# Reading a Helical Binder Against a NifU-Family Protein, One Substitution at a Time

The target is a SUF system NifU family Fe-S cluster assembly protein from bacteria; the chain used here may be one domain of it. Proteins of this family help cells build iron-sulfur clusters.

Target sequence: MMNDLRDLYQELILEHSRKPRNFGKLDKYDYYERGSNPLCGDQYELFIKCDDRIISDISFSGSGCAISQASASVMTDVIKGKSIKTAQDYINGFSKVITNGEPSEGLPTRLQAFAGVHNFPVRVKCAILPWRILEAVIKKIEHLKNNNS

The binder is a small three-helix protein.

Starting binder sequence: SPSEQAAWQLLLMMLIGQPELVALDVKQLKNQDKNFFKEVVKAAKEFLKEIKPKLSPEQKANMRKALEVMRKEYPDDPDIQKFVEEMEKILNQ

Predicted complex (target, then binder):
Amino acid sequence: MMNDLRDLYQELILEHSRKPRNFGKLDKYDYYERGSNPLCGDQYELFIKCDDRIISDISFSGSGCAISQASASVMTDVIKGKSIKTAQDYINGFSKVITNGEPSEGLPTRLQAFAGVHNFPVRVKCAILPWRILEAVIKKIEHLKNNNS
Amino acid sequence: SPSEQAAWQLLLMMLIGQPELVALDVKQLKNQDKNFFKEVVKAAKEFLKEIKPKLSPEQKANMRKALEVMRKEYPDDPDIQKFVEEMEKILNQ
């Protein structure tokens, strides 16, 4: 039998690329960032509301390949309501999954299902792009708080 | 296995369209490790035989489009041309 992660990944790609979650501009947001991957034609924006170091709301807009859109959709779904610390842990864990192809302890199973992309360097860039945009927002948050303290 | 994981990823990408990106994926995979590419191709052929009866006409068309791009873009790559020929044979059976 095919393993559960392969079946989950197929479902994630079909569902989240066609009907992405958290798509569109937030009515109220504190942070904005954009990024692109010219190889796949990926262009995405993130809108983030952050309350007391919790990502209380997150959305994305843009376009790209099916893998980048599924990655952005799943990312917003698992990050919403999480602390900045947890978001950083997920960024690091997901990066390892898609570059090494191996499970990362503590990472949601839906993110581990992307492991197959590690064999395709162009698709690694597609999968990671939304997470690099998120990382850029987190750095803005930390910079602004450091400057205010 | 690593080759089976890569084979399923490749098949999925072929089924959902974007044939120019799929062709690039295949070329990069072959150039990085020719022996691993051959293992991936072997697994992909077996998986395609298994899933072919359940593919929609659109999914078959997407796969044919990706294979056609590979044929045109990489005419001098015998490993890719063999892959294209073998996959088309399975699809047309």

Every structure and every outcome below is computed, not measured, so read each effect on binding as a forecast taken from models.

The site on the target mixes two characters. One side is largely nonpolar, with the target's Y9, I13, A66 and I67. The other gathers the target's G116, V117, N119 and F120, with the positive charge of R123 close by. The binder's helix 1 spans both sides: its Q9 hydrogen-bonds to the target's Y9 and also touches G116, V117 and F120, while its L12 and I16 reach I13. Helix 2 adds L29 against F120 and D25, which forms a salt bridge with R123. Helix 3 contributes less, with F36 resting on N119.

Each mutant is compared with the reference, meaning the best design so far. The starting binder is the first reference.

## P2W and Q5L

Both substitutions sit early in helix 1. In the reference, P2 only grazes the target's N119, while Q5 lies against G116 and hydrogen-bonds to H118. If P2W and Q5L were the only differences from the reference, would binding stay the same?

Result: No, it is predicted to decrease, and the reference stays. W2 now meets the target's G101 and H118, and L5 moves to M2. A likely reason is that leucine cannot replace the hydrogen bond glutamine made to H118, though the pair is not separated here.

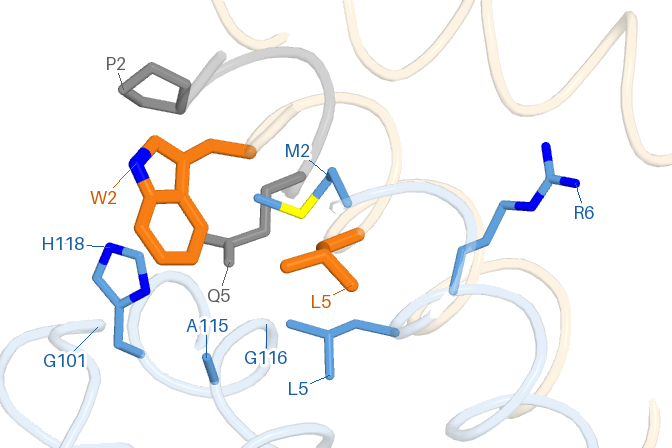
Close-up of P2W and Q5L, with the old side chains gray, the new ones orange and target residues including M2, G101, G116 and H118 blue. Here and below, any dashes link polar atoms that lie close in one sampled model; a bond that most other predictions lack is treated as absent in the text.

## L12I and D25Y

L12, in helix 1, touches the target's Y9, Q10 and I13. D25, in helix 2, touches F120 and R123 and pairs its negative charge with R123's positive one. Tell me whether L12I and D25Y together compromise binding.

Result: Yes, binding is predicted to be far weaker, and the reference is kept. The model settles on no reliable placement for this mutant, so there are no new contacts to read. Tyrosine carries no charge to answer R123, which may contribute, but L12I could matter too.

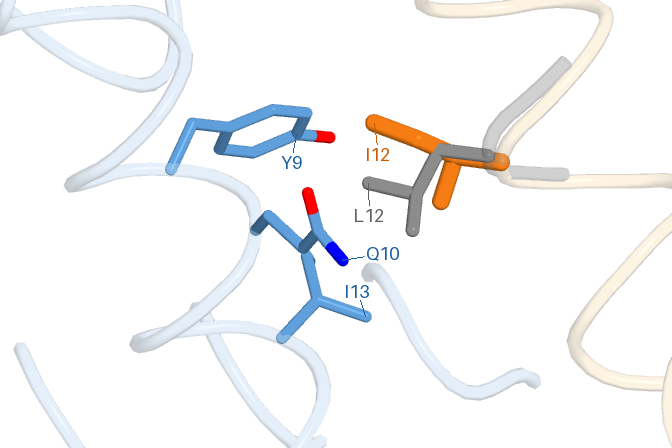
Close-up of L12I, laid onto the earlier design's pose, with the target's Y9, Q10 and I13.

## D25F and F36L

Here D25 changes again, from the same salt bridge with the target's R123, and F36 in helix 3 gives up the ring that rests on N119. Is this pair likely to strengthen binding?

Result: No, it probably weakens it greatly, by prediction, and the reference stands. Again the model offers no trustworthy pose. Phenylalanine is as uncharged as tyrosine, so the loss of charge opposite R123 is a reasonable suspect, with F36L not ruled out.

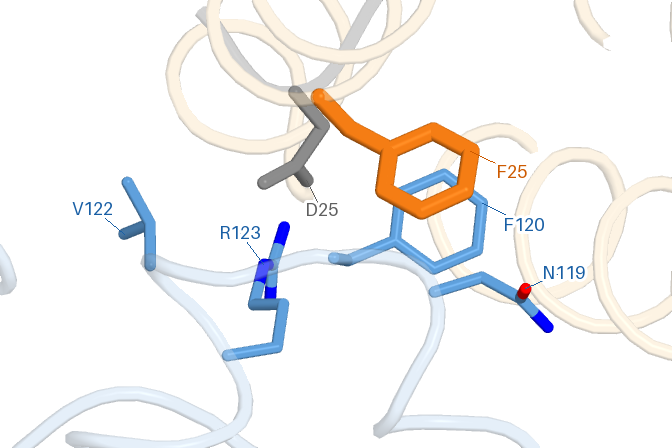
Close-up of D25F, laid onto the earlier design's pose, with the target's N119, F120, V122 and R123.

## W8N

This mutant carries one substitution. W8, in helix 1, lies against the target's R6, and asparagine swaps a large aromatic side chain for a small polar one. If W8N were the only difference from the reference, would binding remain the same?

Result: Yes, it is predicted to remain about the same, and the reference does not change. N8 still touches R6 and gains a hydrogen bond to the target's Q10. That polar link may offset the lost aromatic surface.

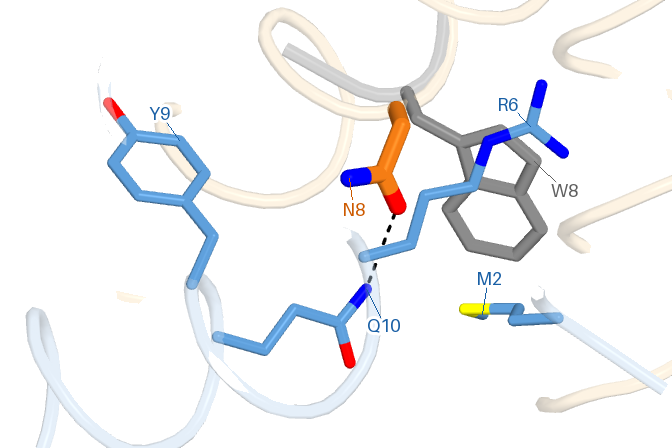
Close-up of W8N, with the target's M2, R6, Y9 and Q10.

## D25S and Q28T

Both positions are in helix 2. D25 holds its salt bridge with the target's R123 and touches F120, while Q28 makes only slight contact with P121 and V122. Does this pair compromise binding?

Result: Yes, the computed outcome is far weaker binding, and the reference remains. No dependable pose emerges. Serine is small and polar but uncharged, so it too leaves R123 without its partner; Q28T had little contact to lose, yet its share is unknown.

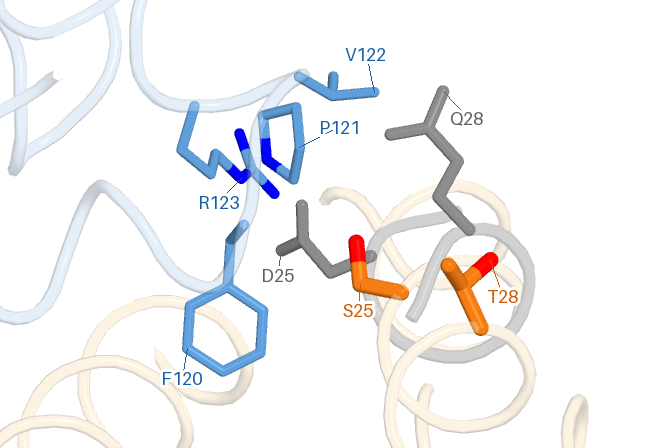
Close-up of D25S and Q28T, with the target's F120, P121, V122 and R123.

## P2V and L29M

P2 returns, still only grazing the target's N119. L29, in helix 2, rests on F120, and methionine keeps it nonpolar but makes it more flexible. Is the pair likely to strengthen binding?

Result: No, it probably weakens it, according to the model, and the reference is retained. V2 makes only slight contact with H118 and N119, and M29 still meets F120. The edited positions therefore explain little. The losses appear elsewhere: Q9 leaves the target's V117, L12 leaves I13 and Q32 leaves P121.

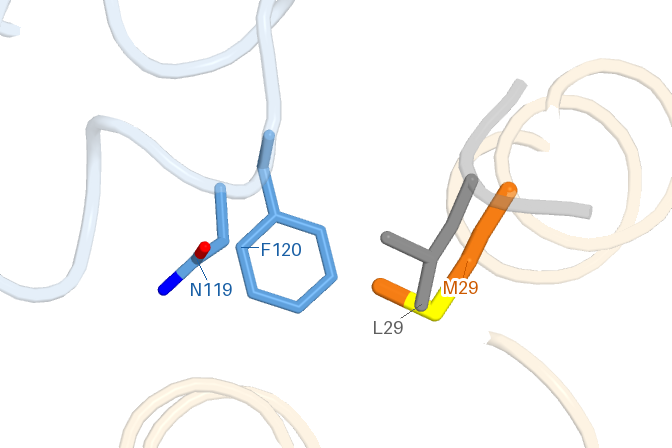
Close-up of L29M, with the target's N119 and F120.

## L15M and F47M

L15, in helix 1, has no steady contact with the target, and F47, in helix 3, lightly meets R6. Suppose these two methionines were the only differences from the reference: would binding be unchanged?

Result: No, it is predicted to increase, and this mutant becomes the new reference. The contacts do not say why. M15 still has no steady partner, M47 still meets R6 only lightly, and L12 even loses its contact with the target's I13.

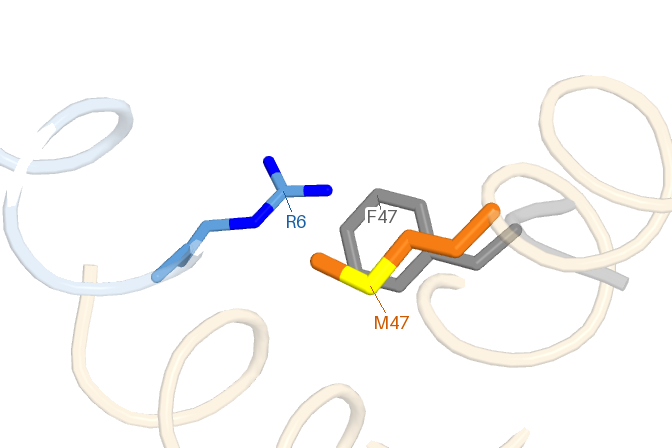
Close-up of F47M, with the target's R6.

## Q9D and Q32R

Q9 sits in the middle of helix 1, hydrogen-bonded to the target's Y9 and touching G116, V117 and F120. Q32, in helix 2, lies against P121. Tell me if Q9D and Q32R compromise binding.

Result: Yes, binding is predicted to be far weaker, and the reference holds. The mutant has no reliably modelled pose. Aspartate places a negative charge where much of the surroundings is nonpolar, a plausible cost, but Q32R adds a charge of its own and the two are not told apart.

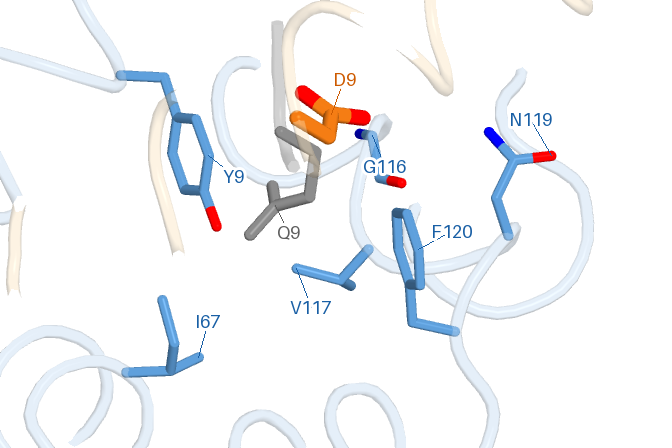
Close-up of Q9D, with the target's Y9, I67, G116, V117, N119 and F120.

## Q9P and I16N

Position 9 changes again, this time to a compact nonpolar residue. I16, near the end of helix 1, touches the target's I13 and A66, and asparagine makes it polar. Are Q9P and I16N likely to strengthen binding?

Result: Yes, likely, on the model's evidence, and this mutant becomes the reference. P9 keeps V117 and F120 but gives up the hydrogen bond to Y9, while N16 keeps A66. The whole binder shifts: E4 and W8 now reach the target's Y9, and W8 also reaches the target's L12. Q5 leaves A115 and G116, and A6 leaves N119. The new W8 contacts may help, since aromatic and nonpolar surfaces suit each other, but neither substitution can claim the gain alone.

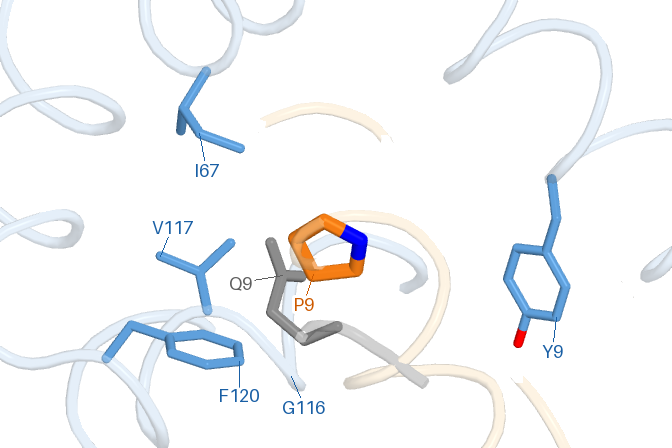
Close-up of Q9P, with the target's Y9, I67, G116, V117 and F120.

## N16P and F36S

N16 now touches the target's A66, and F36 only skims N119. Proline removes the polar side chain at 16, and serine removes the ring at 36. If these were the only differences from the reference, would binding hold steady?

Result: No, it is predicted to decrease by a large margin, and the reference stays in place. The model gives no convincing pose to inspect. Either the lost amide at 16 or the lost ring at 36 could be involved, and the trial cannot say which.

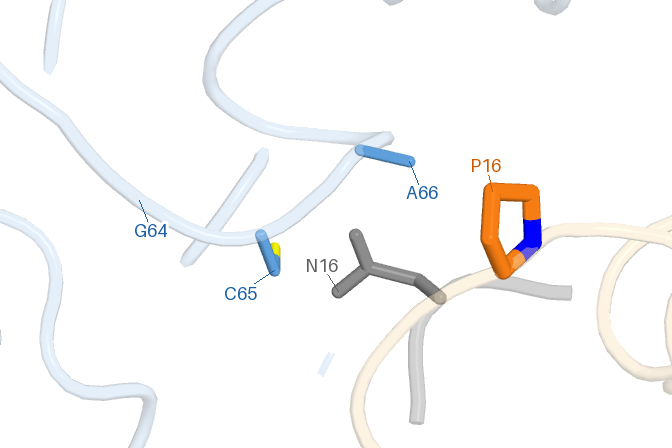
Close-up of N16P, with the target's G64, C65 and A66.

## P9M and N16L

Both positions from the current reference change to larger nonpolar residues. P9 touches the target's V117 and F120, and N16 touches A66. Does this pair compromise binding?

Result: Yes, binding is expected to be weaker, and the reference is unchanged. Locally, contact grows: M9 adds G116 and L16 adds the target's L14. But the pose shifts, so E4 leaves Y9 and W8 leaves the target's L12 and I13, even as Q5 regains A115 and G116 and A6 regains N119. Losing the nonpolar surroundings of W8 may outweigh the local additions.

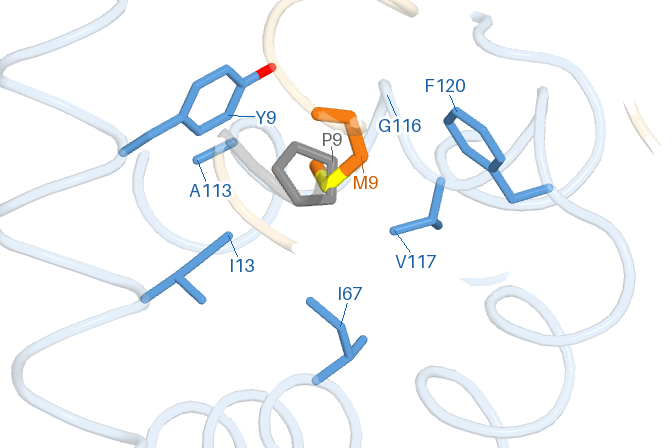
Close-up of P9M, with the target's Y9, I13, I67, A113, G116, V117 and F120.

## L21V and D25L

Both are in helix 2. L21 touches the target's R123, and D25 touches F120 and keeps its salt bridge with R123. Valine is a smaller nonpolar residue, and leucine is nonpolar and uncharged. Is this mutant likely to bind more strongly?

Result: No, it probably binds far more weakly, by prediction, and the reference continues. No pose can be trusted here. Leucine, like the other replacements tried at 25, cannot pair with R123's charge; L21V may add to the damage.

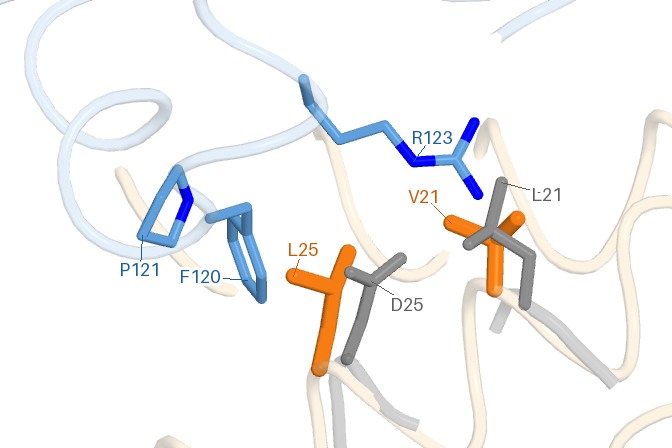
Close-up of L21V and D25L, laid onto the earlier design's pose, with the target's F120, P121 and R123.

## L29E and E46F

L29 rests on the target's N119 and F120, and glutamate would put a charge there. E46, in helix 3, has no steady contact with the target, and phenylalanine makes it aromatic. With only these differences from the reference, does binding remain the same?

Result: No, it is predicted to decrease greatly, and the reference survives. The model finds no firm pose. A negative charge is a poor match for F120's nonpolar ring, which may explain part of the loss, though E46F is untested alone.

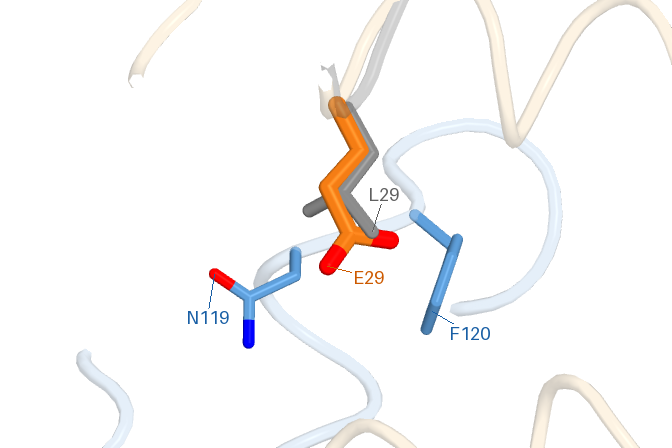
Close-up of L29E, laid onto the earlier design's pose, with the target's N119 and F120.

## L12I and N16I

L12 touches the target's I13 and A66, and N16 touches A66. Both become isoleucine, so 12 stays nonpolar while 16 turns from polar to nonpolar. Tell me whether this compromises binding.

Result: Yes, the prediction is far weaker binding, and the reference stays. This time there is a pose to read. I12 keeps I13 but loses A66, and I16 barely meets I13. After a shift, A7 gains N119, P9 gains Y9 and L10 gains I67, while E4 loses Y9 and W8 loses the target's L12 and I13. The lost nonpolar contacts around W8 are a plausible cause, but the pair shares the blame.

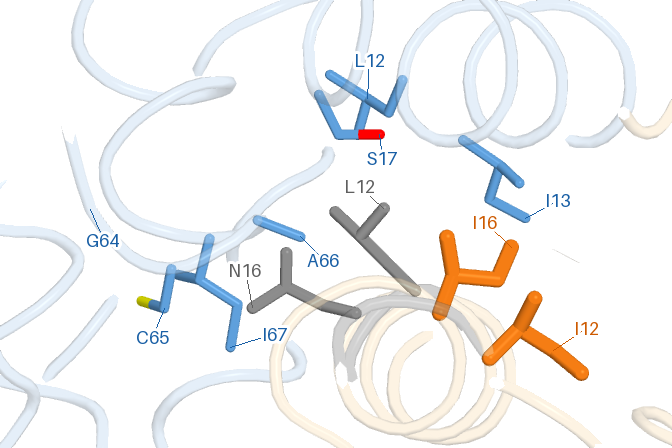
Close-up of L12I and N16I, with the target's L12, I13, S17, G64, C65, A66 and I67.

## Q18A and F36Y

Q18, in the loop after helix 1, hydrogen-bonds to the backbone of the target's C40 and to R123. F36 lightly meets N119. Alanine cannot make side-chain hydrogen bonds; tyrosine adds a hydroxyl to the ring. Is the pair likely to strengthen binding?

Result: No, it is probably neutral, as modelled, and the reference is not replaced. A18 has no steady contact, while Y36 touches N119 and hydrogen-bonds to it. The new polar link may compensate for those lost at 18.

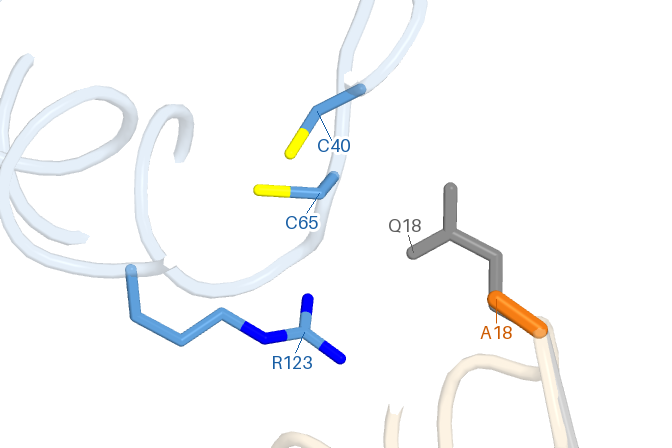
Close-up of Q18A, with the target's C40, C65 and R123.

## G17E

This is a single substitution in the loop after helix 1. G17 has no side chain and no steady contact with the target; glutamate brings a longer, charged one. If G17E were the only difference from the reference, would binding be the same?

Result: No, it is predicted to increase, and the mutant becomes the reference. E17 touches the target's C65 and hydrogen-bonds to the backbone of A66, and K54 in helix 3 gains a hydrogen bond to Q10. The likely reason is that a polar side chain now meets a polar backbone where there was nothing before.

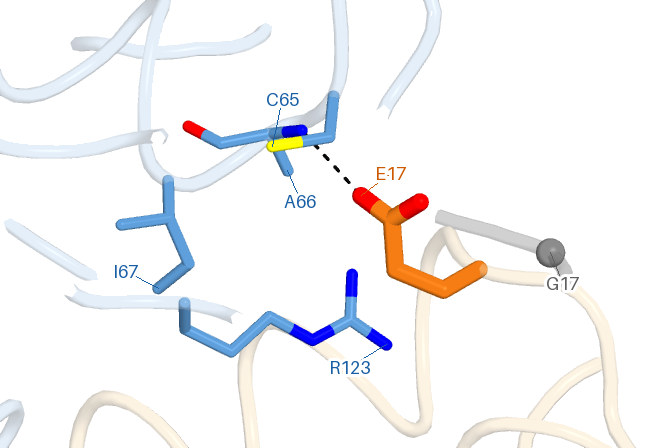
Close-up of G17E, with the target's C65, A66, I67 and R123.

## E4I and F36Y

E4, in helix 1, touches the target's Y9, and F36 again only skims N119. Isoleucine replaces a charged residue with a nonpolar one, while tyrosine returns at 36. Do these substitutions compromise binding?

Result: Yes, binding is predicted to be far weaker, and the reference is kept. I4 has no steady contact, although Y36 hydrogen-bonds to N119. The pose shifts: L10 gains V117 and F120 and M13 gains I13, but W8 loses the target's L12 and I13 and its hydrogen bond to the backbone of A113. Since F36Y appeared earlier in a neutral pair, E4I is the likelier culprit, without proof.

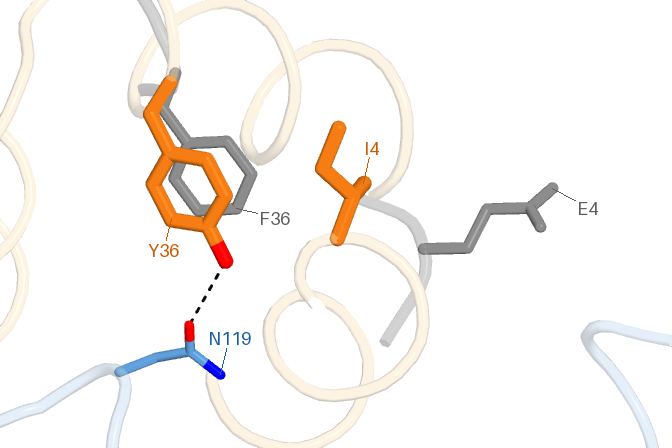
Close-up of E4I and F36Y, with the old binder laid onto the new pose and the target's N119 drawn.

## The final design

The overall best is the G17E mutant, which also carries Q9P, L15M, I16N and F47M. It is predicted to bind far better than the starting binder, and its modelled interface is confident.

Final binder sequence: SPSEQAAWPLLLMMMNEQPELVALDVKQLKNQDKNFFKEVVKAAKEMLKEIKPKLSPEQKANMRKALEVMRKEYPDDPDIQKFVEEMEKILNQ

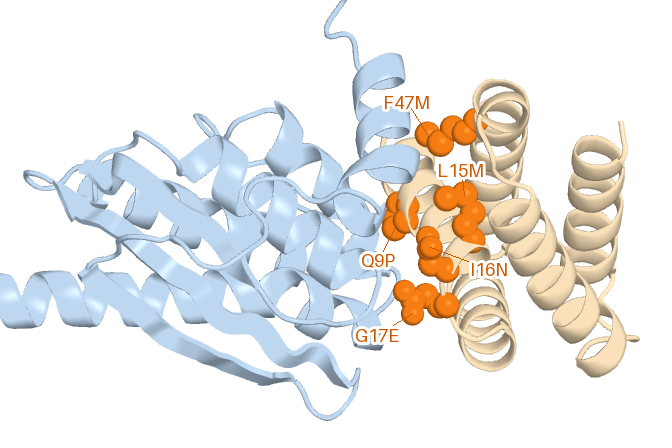
The whole final complex, with the target pale blue, the binder pale orange and the side chains that differ from the start shown as orange spheres.

## What this target wants from a binder

The predictions favor a helix 1 that lays nonpolar side chains along the target's Y9, I13, A66, I67 and F120. In the final model W8, L12 and M13 do much of this. Position 12 favors leucine: isoleucine appears in two far weaker mutants, each time with a partner. W8 needs more caution, because W8N is neutral in the starting pose and is never retried after W8 gains its later contacts.

Position 9 does best as proline, beside V117 and F120; aspartate and methionine both appear in weaker mutants. Position 16 favors asparagine over isoleucine, leucine or proline. All of these come from paired substitutions, so they are leanings, not rules. Keeping E4 near Y9 also looks wise.

In helix 2, the predictions favor a negative charge at 25 to meet R123: tyrosine, phenylalanine, serine and leucine all accompany large losses, though never alone. Position 29 favors leucine against F120, with methionine in a weaker mutant and glutamate in a far weaker one.

The clearest single lesson is position 17, where glutamate reaches the backbone of A66 and improves the prediction by itself. Helix 3 supports the site with E50 paired to R6, K54 bonded to Q10 and I51 on I13, all untested by substitution. At 36, tyrosine is tolerated in one pair, while leucine and serine appear only in far weaker ones.

What to avoid, then, is removing the charge opposite R123, placing acidic side chains against the nonpolar surface near F120, and trusting added local contact when the shifted pose pulls W8 away from the target's L12 and I13.